Side-chain edits in a nanobody designed against a Dictyostelium ABM domain protein

The target is an ABM domain-containing protein from Dictyostelium, and the sequence used may represent a single domain of it. Its site combines a helical surface with an adjacent strand, mixing nonpolar side chains with lysines and glutamates. The binder is a 122-residue nanobody (VHH), numbered sequentially along the chain rather than by an antibody scheme. Every structure and effect reported here is a computational prediction, not a measurement.

Target sequence: MSSTQQVNVLAIASCKPEFTQEFIEFFKTIVKESRKEKGMIKYDLNQDSVNPNVFYVCEEYKSMADFEFHKTTPHFLSMVKYVEGKVESLEIKLMKPIE

Starting nanobody sequence: QVQLVESGGGSVQAGGSLRLSCAASGSIDDILSEGWYRQAPGKQRELVAAIYADTITEYADFVKGRFTISRDNAKNTVYLQMNSLKPEDTAVYYCKAFLFGTGRTARLRTYWGQGTQVTVSS

Predicted complex (target, then binder):
């Protein structure tokens, strides 16, 4: 557990097709709030080129401590409630940057 | 893989107290939320209490301050302290967890315990 190592996260989410636009509008608010965090380097929402209800969030945190802080924010907690109610799958991969 | 095991159910007279426990075990990476639900015969399963990020709690309106949800992070155990129990609290109580398991690709999934019976007599 290195508190100084940059942490990259790829989140992969899918929702029911009928909720695609709602998902986009909701996660735009999560993107906006997440980018305000001191420890956030990158937080970008992307849509799959073929399956419009599949999304990728590309996240880069200055440290593991900053990733843990992200998980305590009001916008993260709001996202957890939304995902639990509306998202069919969510996977994450924790990664280290290659220099 | 991940298992939720409830305990602490039983029979009690109205006005009494019970403490439910739910121990989570297995390949767990990160727990996003945990909660207690209940189901009485002939009724739909309903939320009783939930806890998010180990600190933010929510309660159903019928709880009215009688129940408290809490978590022991070291034991991966969530509790429901139930005070001032009423006959209408009689139900099977289920633990729920919304979590990522361990592995190269962590998937977020919902897990349920098998339930523990709470019976409150007048």
């Amino acid at each position: 557990m290195s508190s100084t190592q940059q942490v990259n996260v790829l989140a992969i989410a899918s929702c029911k097709p009928e909720f695609t636009q709602e998902f986009i509008e909701f996660f735009k608010t999560i993107v906006k709030e997440s980018r305000k965090e001191k420890g956030m380097i990158k937080y970008d929402l992307n849509q799959d080129s073929v399956n419009p209800n599949v999304f990728y969030v590309c996240e880069e945190y200055k440290s593991m401590a900053d990733f843990e802080f992200h998980k305590t924010t009001p916008h993260f907690l709001s996202m957890v409630k939304y995902v639990e109610g509306k998202v069919e799958s969510l996977e994450i991969k924790l990664m280290k940057p290659i220099e | 893989q991940v298992q939720l095991v409830e305990s602490g159910g039983g029979s009690v007279q109205a006005g009494g107290s019970l403490r439910l426990s739910c121990a989570a075990s297995g390949s767990i990476d990160d727990i996003l939320s945990e909660g207690w639900y209940r189901q009485a015969p002939g009724k739909q399963r309903e939320l009783v209490a939930a806890i998010y990020a180990d600190t933010i709690t929510e309660y159903a309106d019928f709880v009215k301050g009688r129940f408290t949800i809490s978590r022991d992070n070291a034991k991966n155990t969530v509790y429901l302290q139930m005070n001032s129990l009423k006959p209408e609290d009689t139900a099977v109580y289920y633990c729920k967890a919304f979590l990522f398991g361990t592995g190269r690709t962590a998937r977020l999934r919902t897990y349920w315990g098998q339930g523990t019976q709470v019976t409150v007599s007048s």

In the starting model, the binder's CDR1 and CDR2 loops lie against the helical surface. CDR3 reaches both that surface and the strand, where binder A106 and L108 form backbone hydrogen bonds with target I92 and L90. Each candidate consists of edits to the incumbent, the best design up to that point, and is compared with it.

The candidate carrying K96Q and R107I is predicted to associate with the target less readily than the incumbent. Binder K96 forms a salt bridge with target E84, and binder R107 forms another with target E91. Neither replacement is charged, and the candidate cannot be placed reliably on the target. Losing these charge pairs is a plausible cause, although their shares cannot be separated.

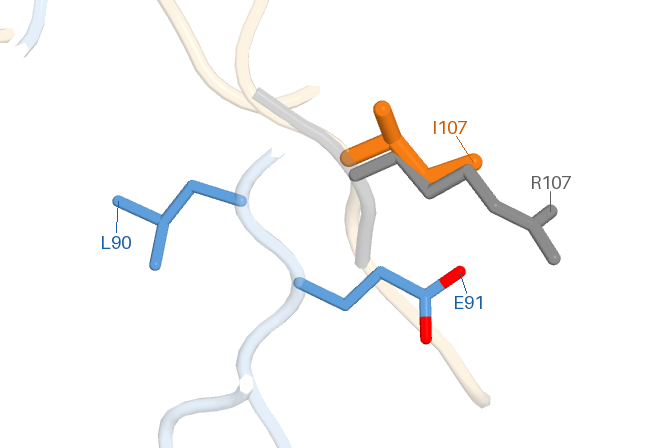
R107I near target L90 and E91, with the old side chain in gray, the new one in orange and target residues in blue. Dashes in these pictures mark polar contacts in a single prediction; the description keeps to bonds found in a majority of the models.

With Y52D, E58S and R104I, the binder seems in the model to bind less strongly. In CDR2, Y52 rests against target K81 and E58 pairs with its charge, while R104 in CDR3 only grazes target K93. The edits remove both the ring and the original acidic partner of that first lysine. No dependable binding geometry emerges, so whether D52 could take over the charge pairing is unknown.

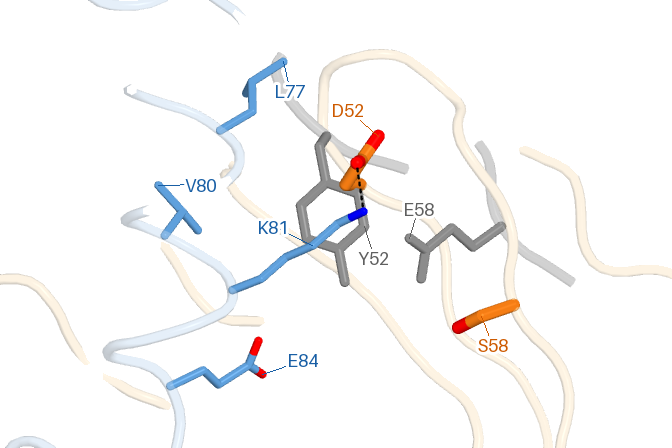
Y52D and E58S near target L77, V80, K81 and E84.

Introducing D30W, L32T and F100Y is expected to lower binding. Binder D30 forms a salt bridge with target K71, L32 lies against target F76 and V80, and F100 meets target I92. The candidate gives up a charge pair and makes two nonpolar side chains more polar. Any of these changes could explain why its position on the target becomes uncertain.

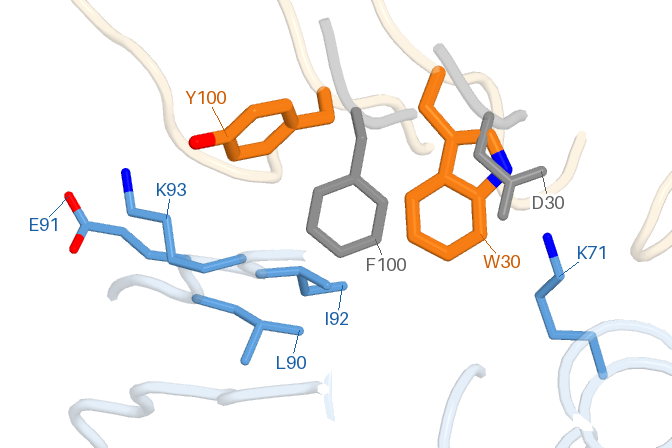
F100Y and D30W near target K71, L90, E91, I92 and K93.

Modelling Y52F with F98Y suggests essentially unchanged binding, and the incumbent stays. Binder F52 still leans on target K81, so the tyrosine hydroxyl appears dispensable there. In CDR3, Y98 keeps the contacts of F98 with target V83 and E84, loses V80, and adds a hydrogen bond to the E84 backbone. These small gains and losses may offset one another.

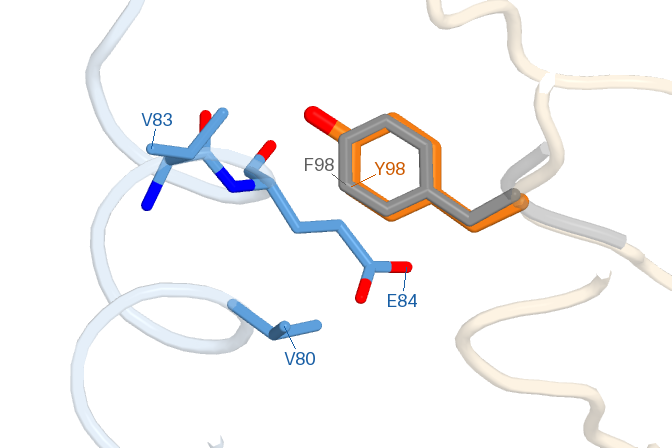
F98Y beside target V80, V83 and E84.

E58D with F98Y renders the binder neither more nor less potent in the prediction, and is not retained. The shorter D58 loses the salt bridge to target K81. Binder Y98 now contacts only target E84, no longer V80 or V83, while binder A53 settles against target L77. The salt bridge from position 58 therefore seems expendable.

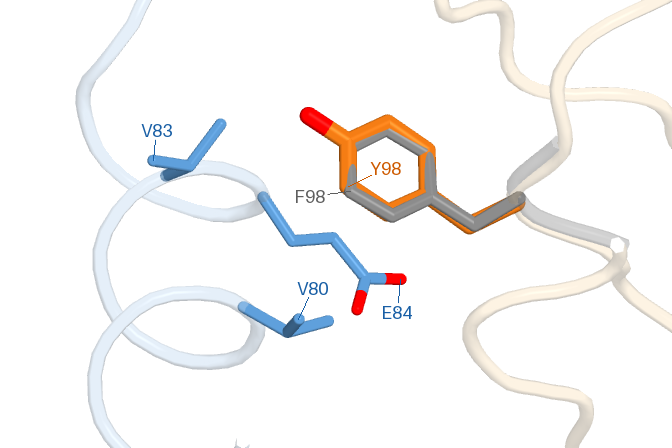
F98Y, from the candidate that also carries E58D, with target V80, V83 and E84.

The variant with Y52Q, T105V and L108K is computed to associate less readily than the incumbent. The edits replace the ring against target K81, the threonine against target E91 and K93, and the leucine against target L90. The model finds no convincing placement. A charged lysine is probably a poor neighbour for L90, but the other edits may contribute.

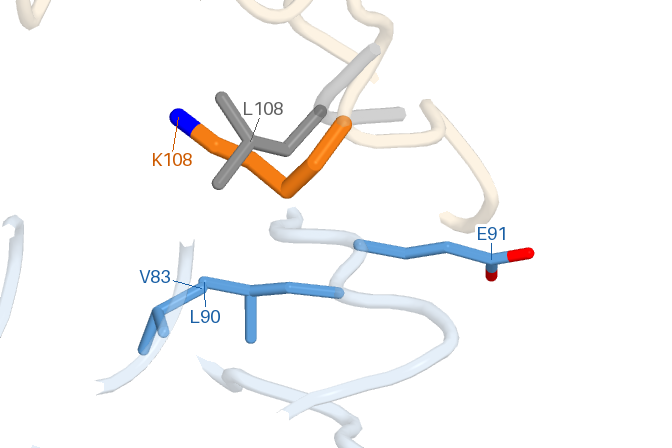
L108K near target V83, L90 and E91, with the variant superimposed on the earlier design's pose.

The L32W variant appears, by prediction, to bind more strongly, and becomes the incumbent. Leucine at this CDR1 position reaches target F76 and V80. Tryptophan keeps both and extends to target M79, L90 and I92. Its broad indole ring probably fills a hydrophobic hollow between helix and strand that leucine only partly occupies, and no other edit shares the credit.

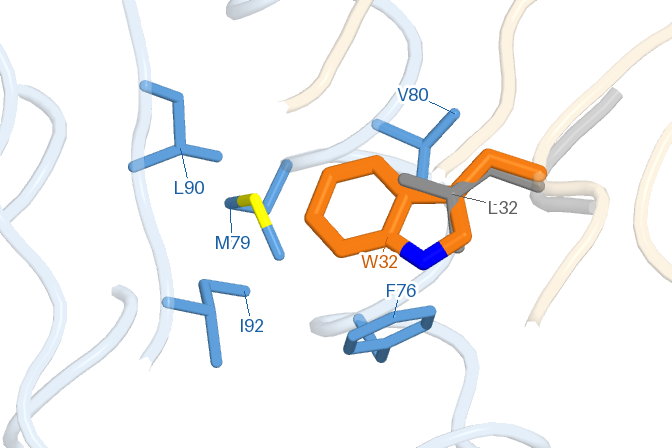
L32W among target F76, M79, V80, L90 and I92.

Introducing L108F is predicted to lower binding sharply. Binder L108 both packs against target L90 and hydrogen-bonds to it through the backbone, whereas the phenylalanine variant has no reliable pose. Since the edit preserves hydrophobicity, shape is the likelier problem: a rigid ring may fit poorly where the two backbones must lie close together.

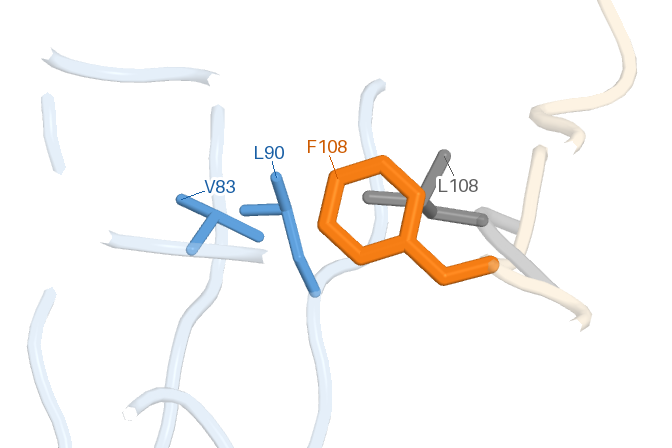
L108F near target V83 and L90.

Evaluating Y52H computationally suggests poorer binding. In the incumbent, binder Y52 lies against target V80 and K81, but histidine merely brushes target L77, K81 and E84. Together with the apparent tolerance of phenylalanine, this suggests that the position benefits from a larger, less polar ring able to cover the valine and the hydrocarbon stem of the lysine.

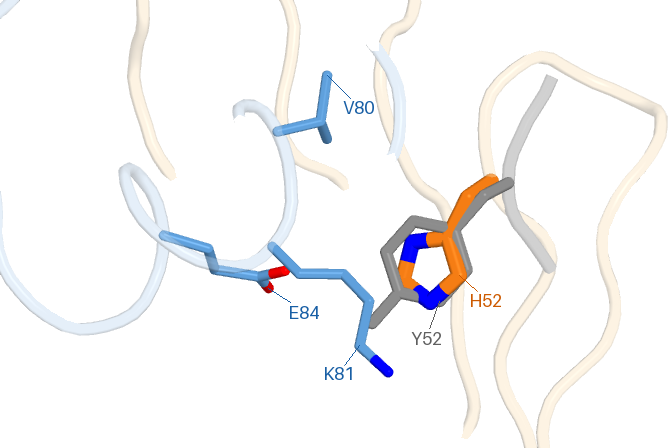
Y52H near target V80, K81 and E84.

I56V with A106S makes the binder a more potent one in the model, and both edits are carried forward. Binder V56 contacts target L77 as isoleucine does, and S106 keeps the backbone hydrogen bond to target I92. Serine adds a hydroxyl beside the strand, but these unchanged contacts do not explain the gain or assign it to either edit.

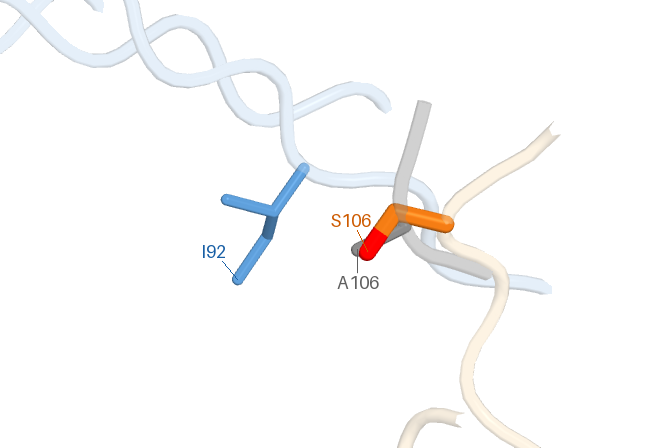
A106S beside target I92.

The candidate with L108V and R109E is expected to associate about as readily as the incumbent, which stays. Binder V108 preserves both the packing and the backbone bond with target L90, and binder F98 picks up a contact with target V80. Position 109 has no lasting target contact with either charge. A smaller branched side chain thus seems sufficient at 108.

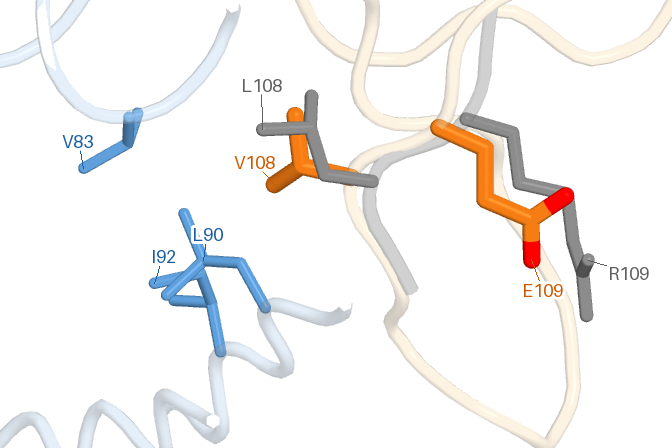
L108V and R109E near target V83, L90 and I92.

With D30Q, R107P and L108G, the binder seems to bind far less strongly in the prediction, and its placement is unresolved. The edits remove the salt bridges to target K71 and E91 and the side chain that meets target L90. Proline also constrains the backbone while glycine loosens it, so the two may distort the CDR3 segment that pairs with the target strand.

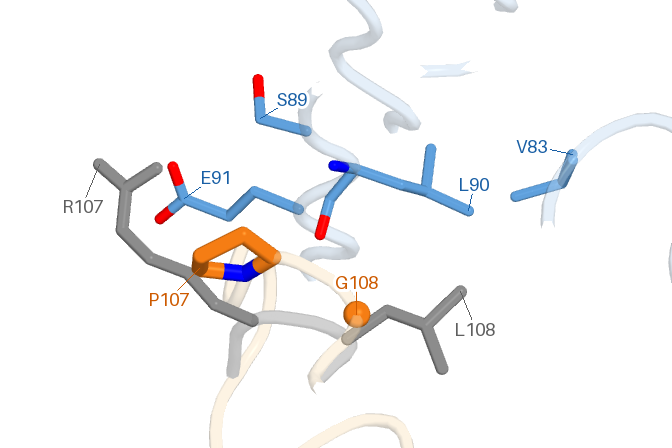
L108G and R107P near target V83, S89, L90 and E91, with the variant superimposed on the earlier design's pose.

Introducing D30E, T102A and L108V is computed to raise binding, and this candidate becomes the incumbent. Binder E30 keeps the salt bridge to target K71, V108 keeps both interactions with target L90, and position 102 makes no stable contact before or after. The longer glutamate may reach the lysine more comfortably, but the contacts identify no clear source for the gain.

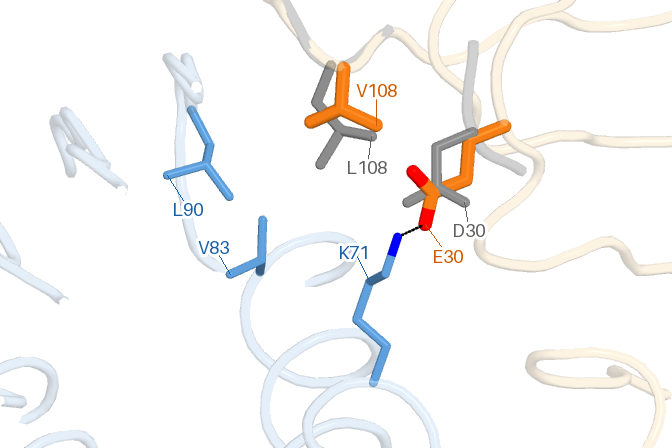
L108V and D30E with target K71, V83 and L90.

Modelling D29L, E58D and F100L points to poorer binding. Position 29 has no steady contact in either form, and D58 again lets go of target K81. Binder L100 scarcely reaches target I92, against which phenylalanine packs. Binder E30 also presses against target K71 and nears the like charge of target E68. Because E58D is tolerated in an earlier candidate, the lost ring at 100 is a reasonable, though unproven, suspect.

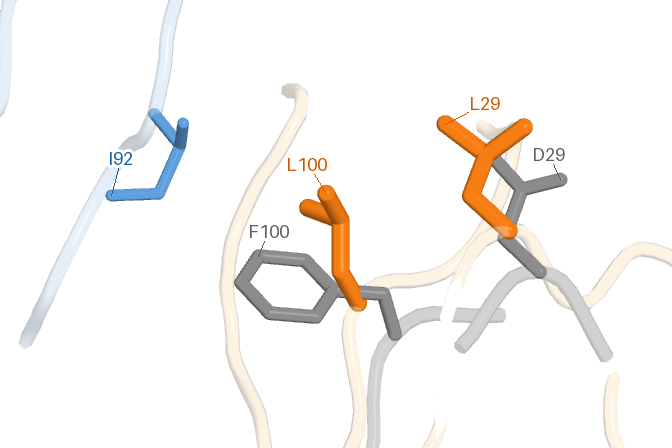
F100L and D29L, with target I92.

S33F with F98W leaves the binder less potent in the prediction. Binder S33 hydrogen-bonds to target E84, whereas phenylalanine can only rest against it. W98 meets target V83 and E84 much as F98 does. Binder W32 gains target V83, but Y52 loses V80 and K96 no longer packs against E84. The two larger rings may crowd this glutamate while depriving it of a polar partner.

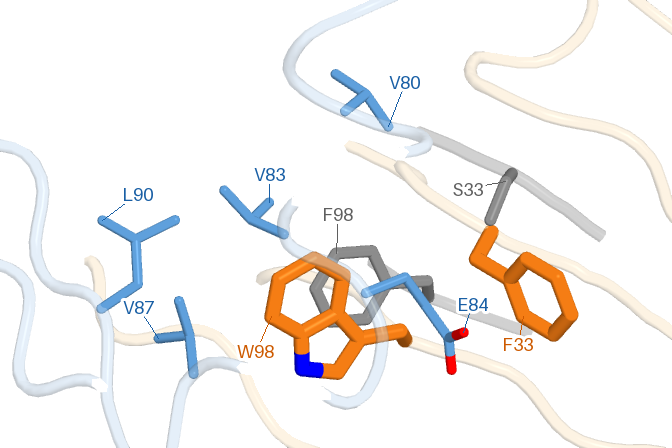
F98W and S33F near target V80, V83, E84, V87 and L90.

The variant with T55V, R107T and V108Y is predicted to associate far less readily than the incumbent. Position 55 has no steady contact with either residue. Binder T107 gives up the salt bridge to target E91 and only skims L90 and E91, and binder Y52 loses target V80. Y108 keeps the backbone bond and packing with target L90 and adds I92, so a ring can be accommodated here, though perhaps with strain. That strain, the lost charge pair or both could account for the drop.

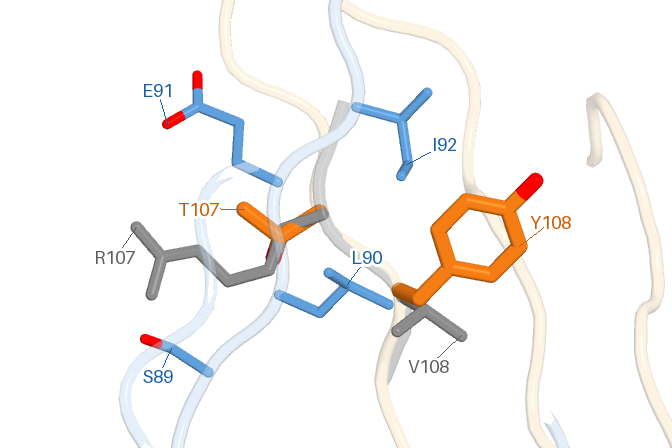
V108Y and R107T along target S89, L90, E91 and I92.

The W32R and F98K variant appears in the model to bind much less strongly, with no trustworthy pose. Binder W32 occupies the hollow lined by target F76, M79, V80, L90 and I92, and F98 covers target V83 and E84. Both rings become flexible, positively charged chains. Burying charge against this largely nonpolar surface is probably costly, even with target E84 nearby.

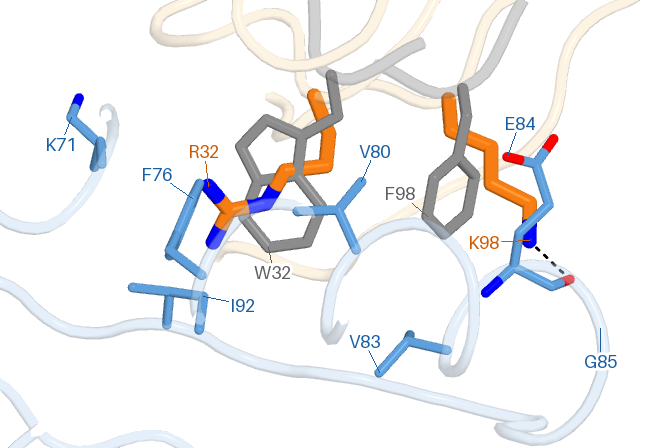
W32R and F98K near target K71, F76, V80, V83, E84 and I92.

Introducing A53I, E58D and S106T is expected to raise binding, and all three edits pass into the incumbent. Binder A53 hardly touches target L77, whereas I53 packs against target F76 and V80. D58 again loses target K81. T106 keeps the backbone pairing with target I92 and the contact with K93, trades serine's additional hydrogen bond to the I92 backbone for one to target E91, and packs against that glutamate. Binder V108 gains target I92, while Y52 loses V80 and E30 approaches E68. Fuller nonpolar packing and the new hydrogen bond plausibly outweigh the losses, although no edit is isolated.

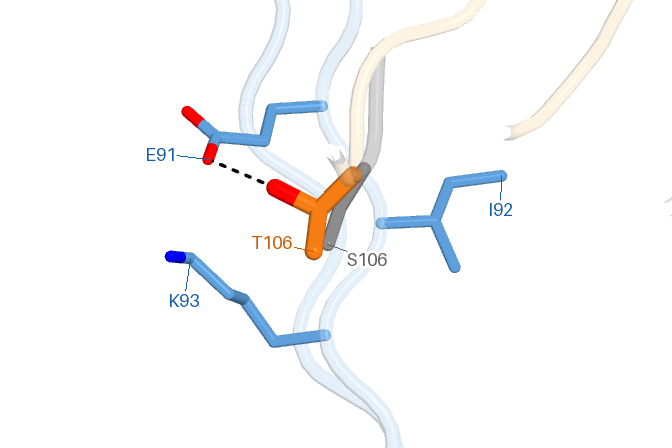
S106T beside target E91, I92 and K93.

Modelling K96T, R107S and V108P suggests much poorer binding. Binder T96 loses target E84, and S107 replaces the salt bridge to target E91 with a hydrogen bond to the L90 backbone. P108 still touches target L90 but loses I92 and, lacking an amide hydrogen, forfeits the backbone bond. Binder W32 also loses target M79, while E30 moves away from E68. Weakening both the charge pairs and the strand pairing probably explains the large effect.

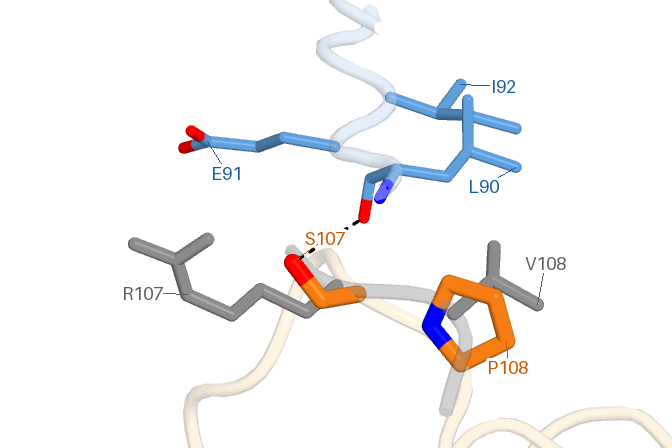
R107S and V108P along target L90, E91 and I92.

The best design overall differs from the start by D30E, L32W, A53I, I56V, E58D, T102A, A106T and L108V. It is predicted to bind far better than the starting nanobody, and its interface is modelled with confidence.

Final nanobody sequence: QVQLVESGGGSVQAGGSLRLSCAASGSIDEIWSEGWYRQAPGKQRELVAAIYIDTVTDYADFVKGRFTISRDNAKNTVYLQMNSLKPEDTAVYYCKAFLFGAGRTTRVRTYWGQGTQVTVSS

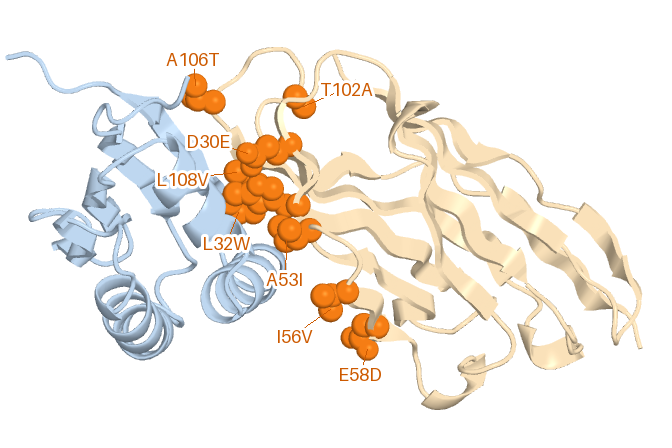
The whole final complex, with the target in pale blue, the binder in pale orange and side chains that differ from the start as orange spheres.

The predictions favor a binder that fills the target's hydrophobic surface around F76, M79, V80, L90 and I92. Tryptophan at binder position 32 is the best-supported choice, accompanied by isoleucine at 53 and a modest aliphatic residue at 56 against target L77. Tyrosine or phenylalanine suits 52 and 98, and phenylalanine remains the preferred residue at 100. Along the target strand, the favored arrangement keeps backbone hydrogen bonds from binder 106 and 108, with a small hydroxyl-bearing residue at 106 and valine or leucine at 108.

Around this core, the models favor an acid at binder 30 for target K71, serine at 33 and lysine at 96 for target E84, and arginine at 107 for target E91, although that evidence comes from combined edits. The salt bridge from 58 to target K81 appears optional. The predictions argue most directly against histidine at 52 and phenylalanine at 108. With less certainty about the individual edits, they also disfavor charge at 32, 98 or 108, added bulk around target E84, and proline or glycine in the segment that pairs with the strand.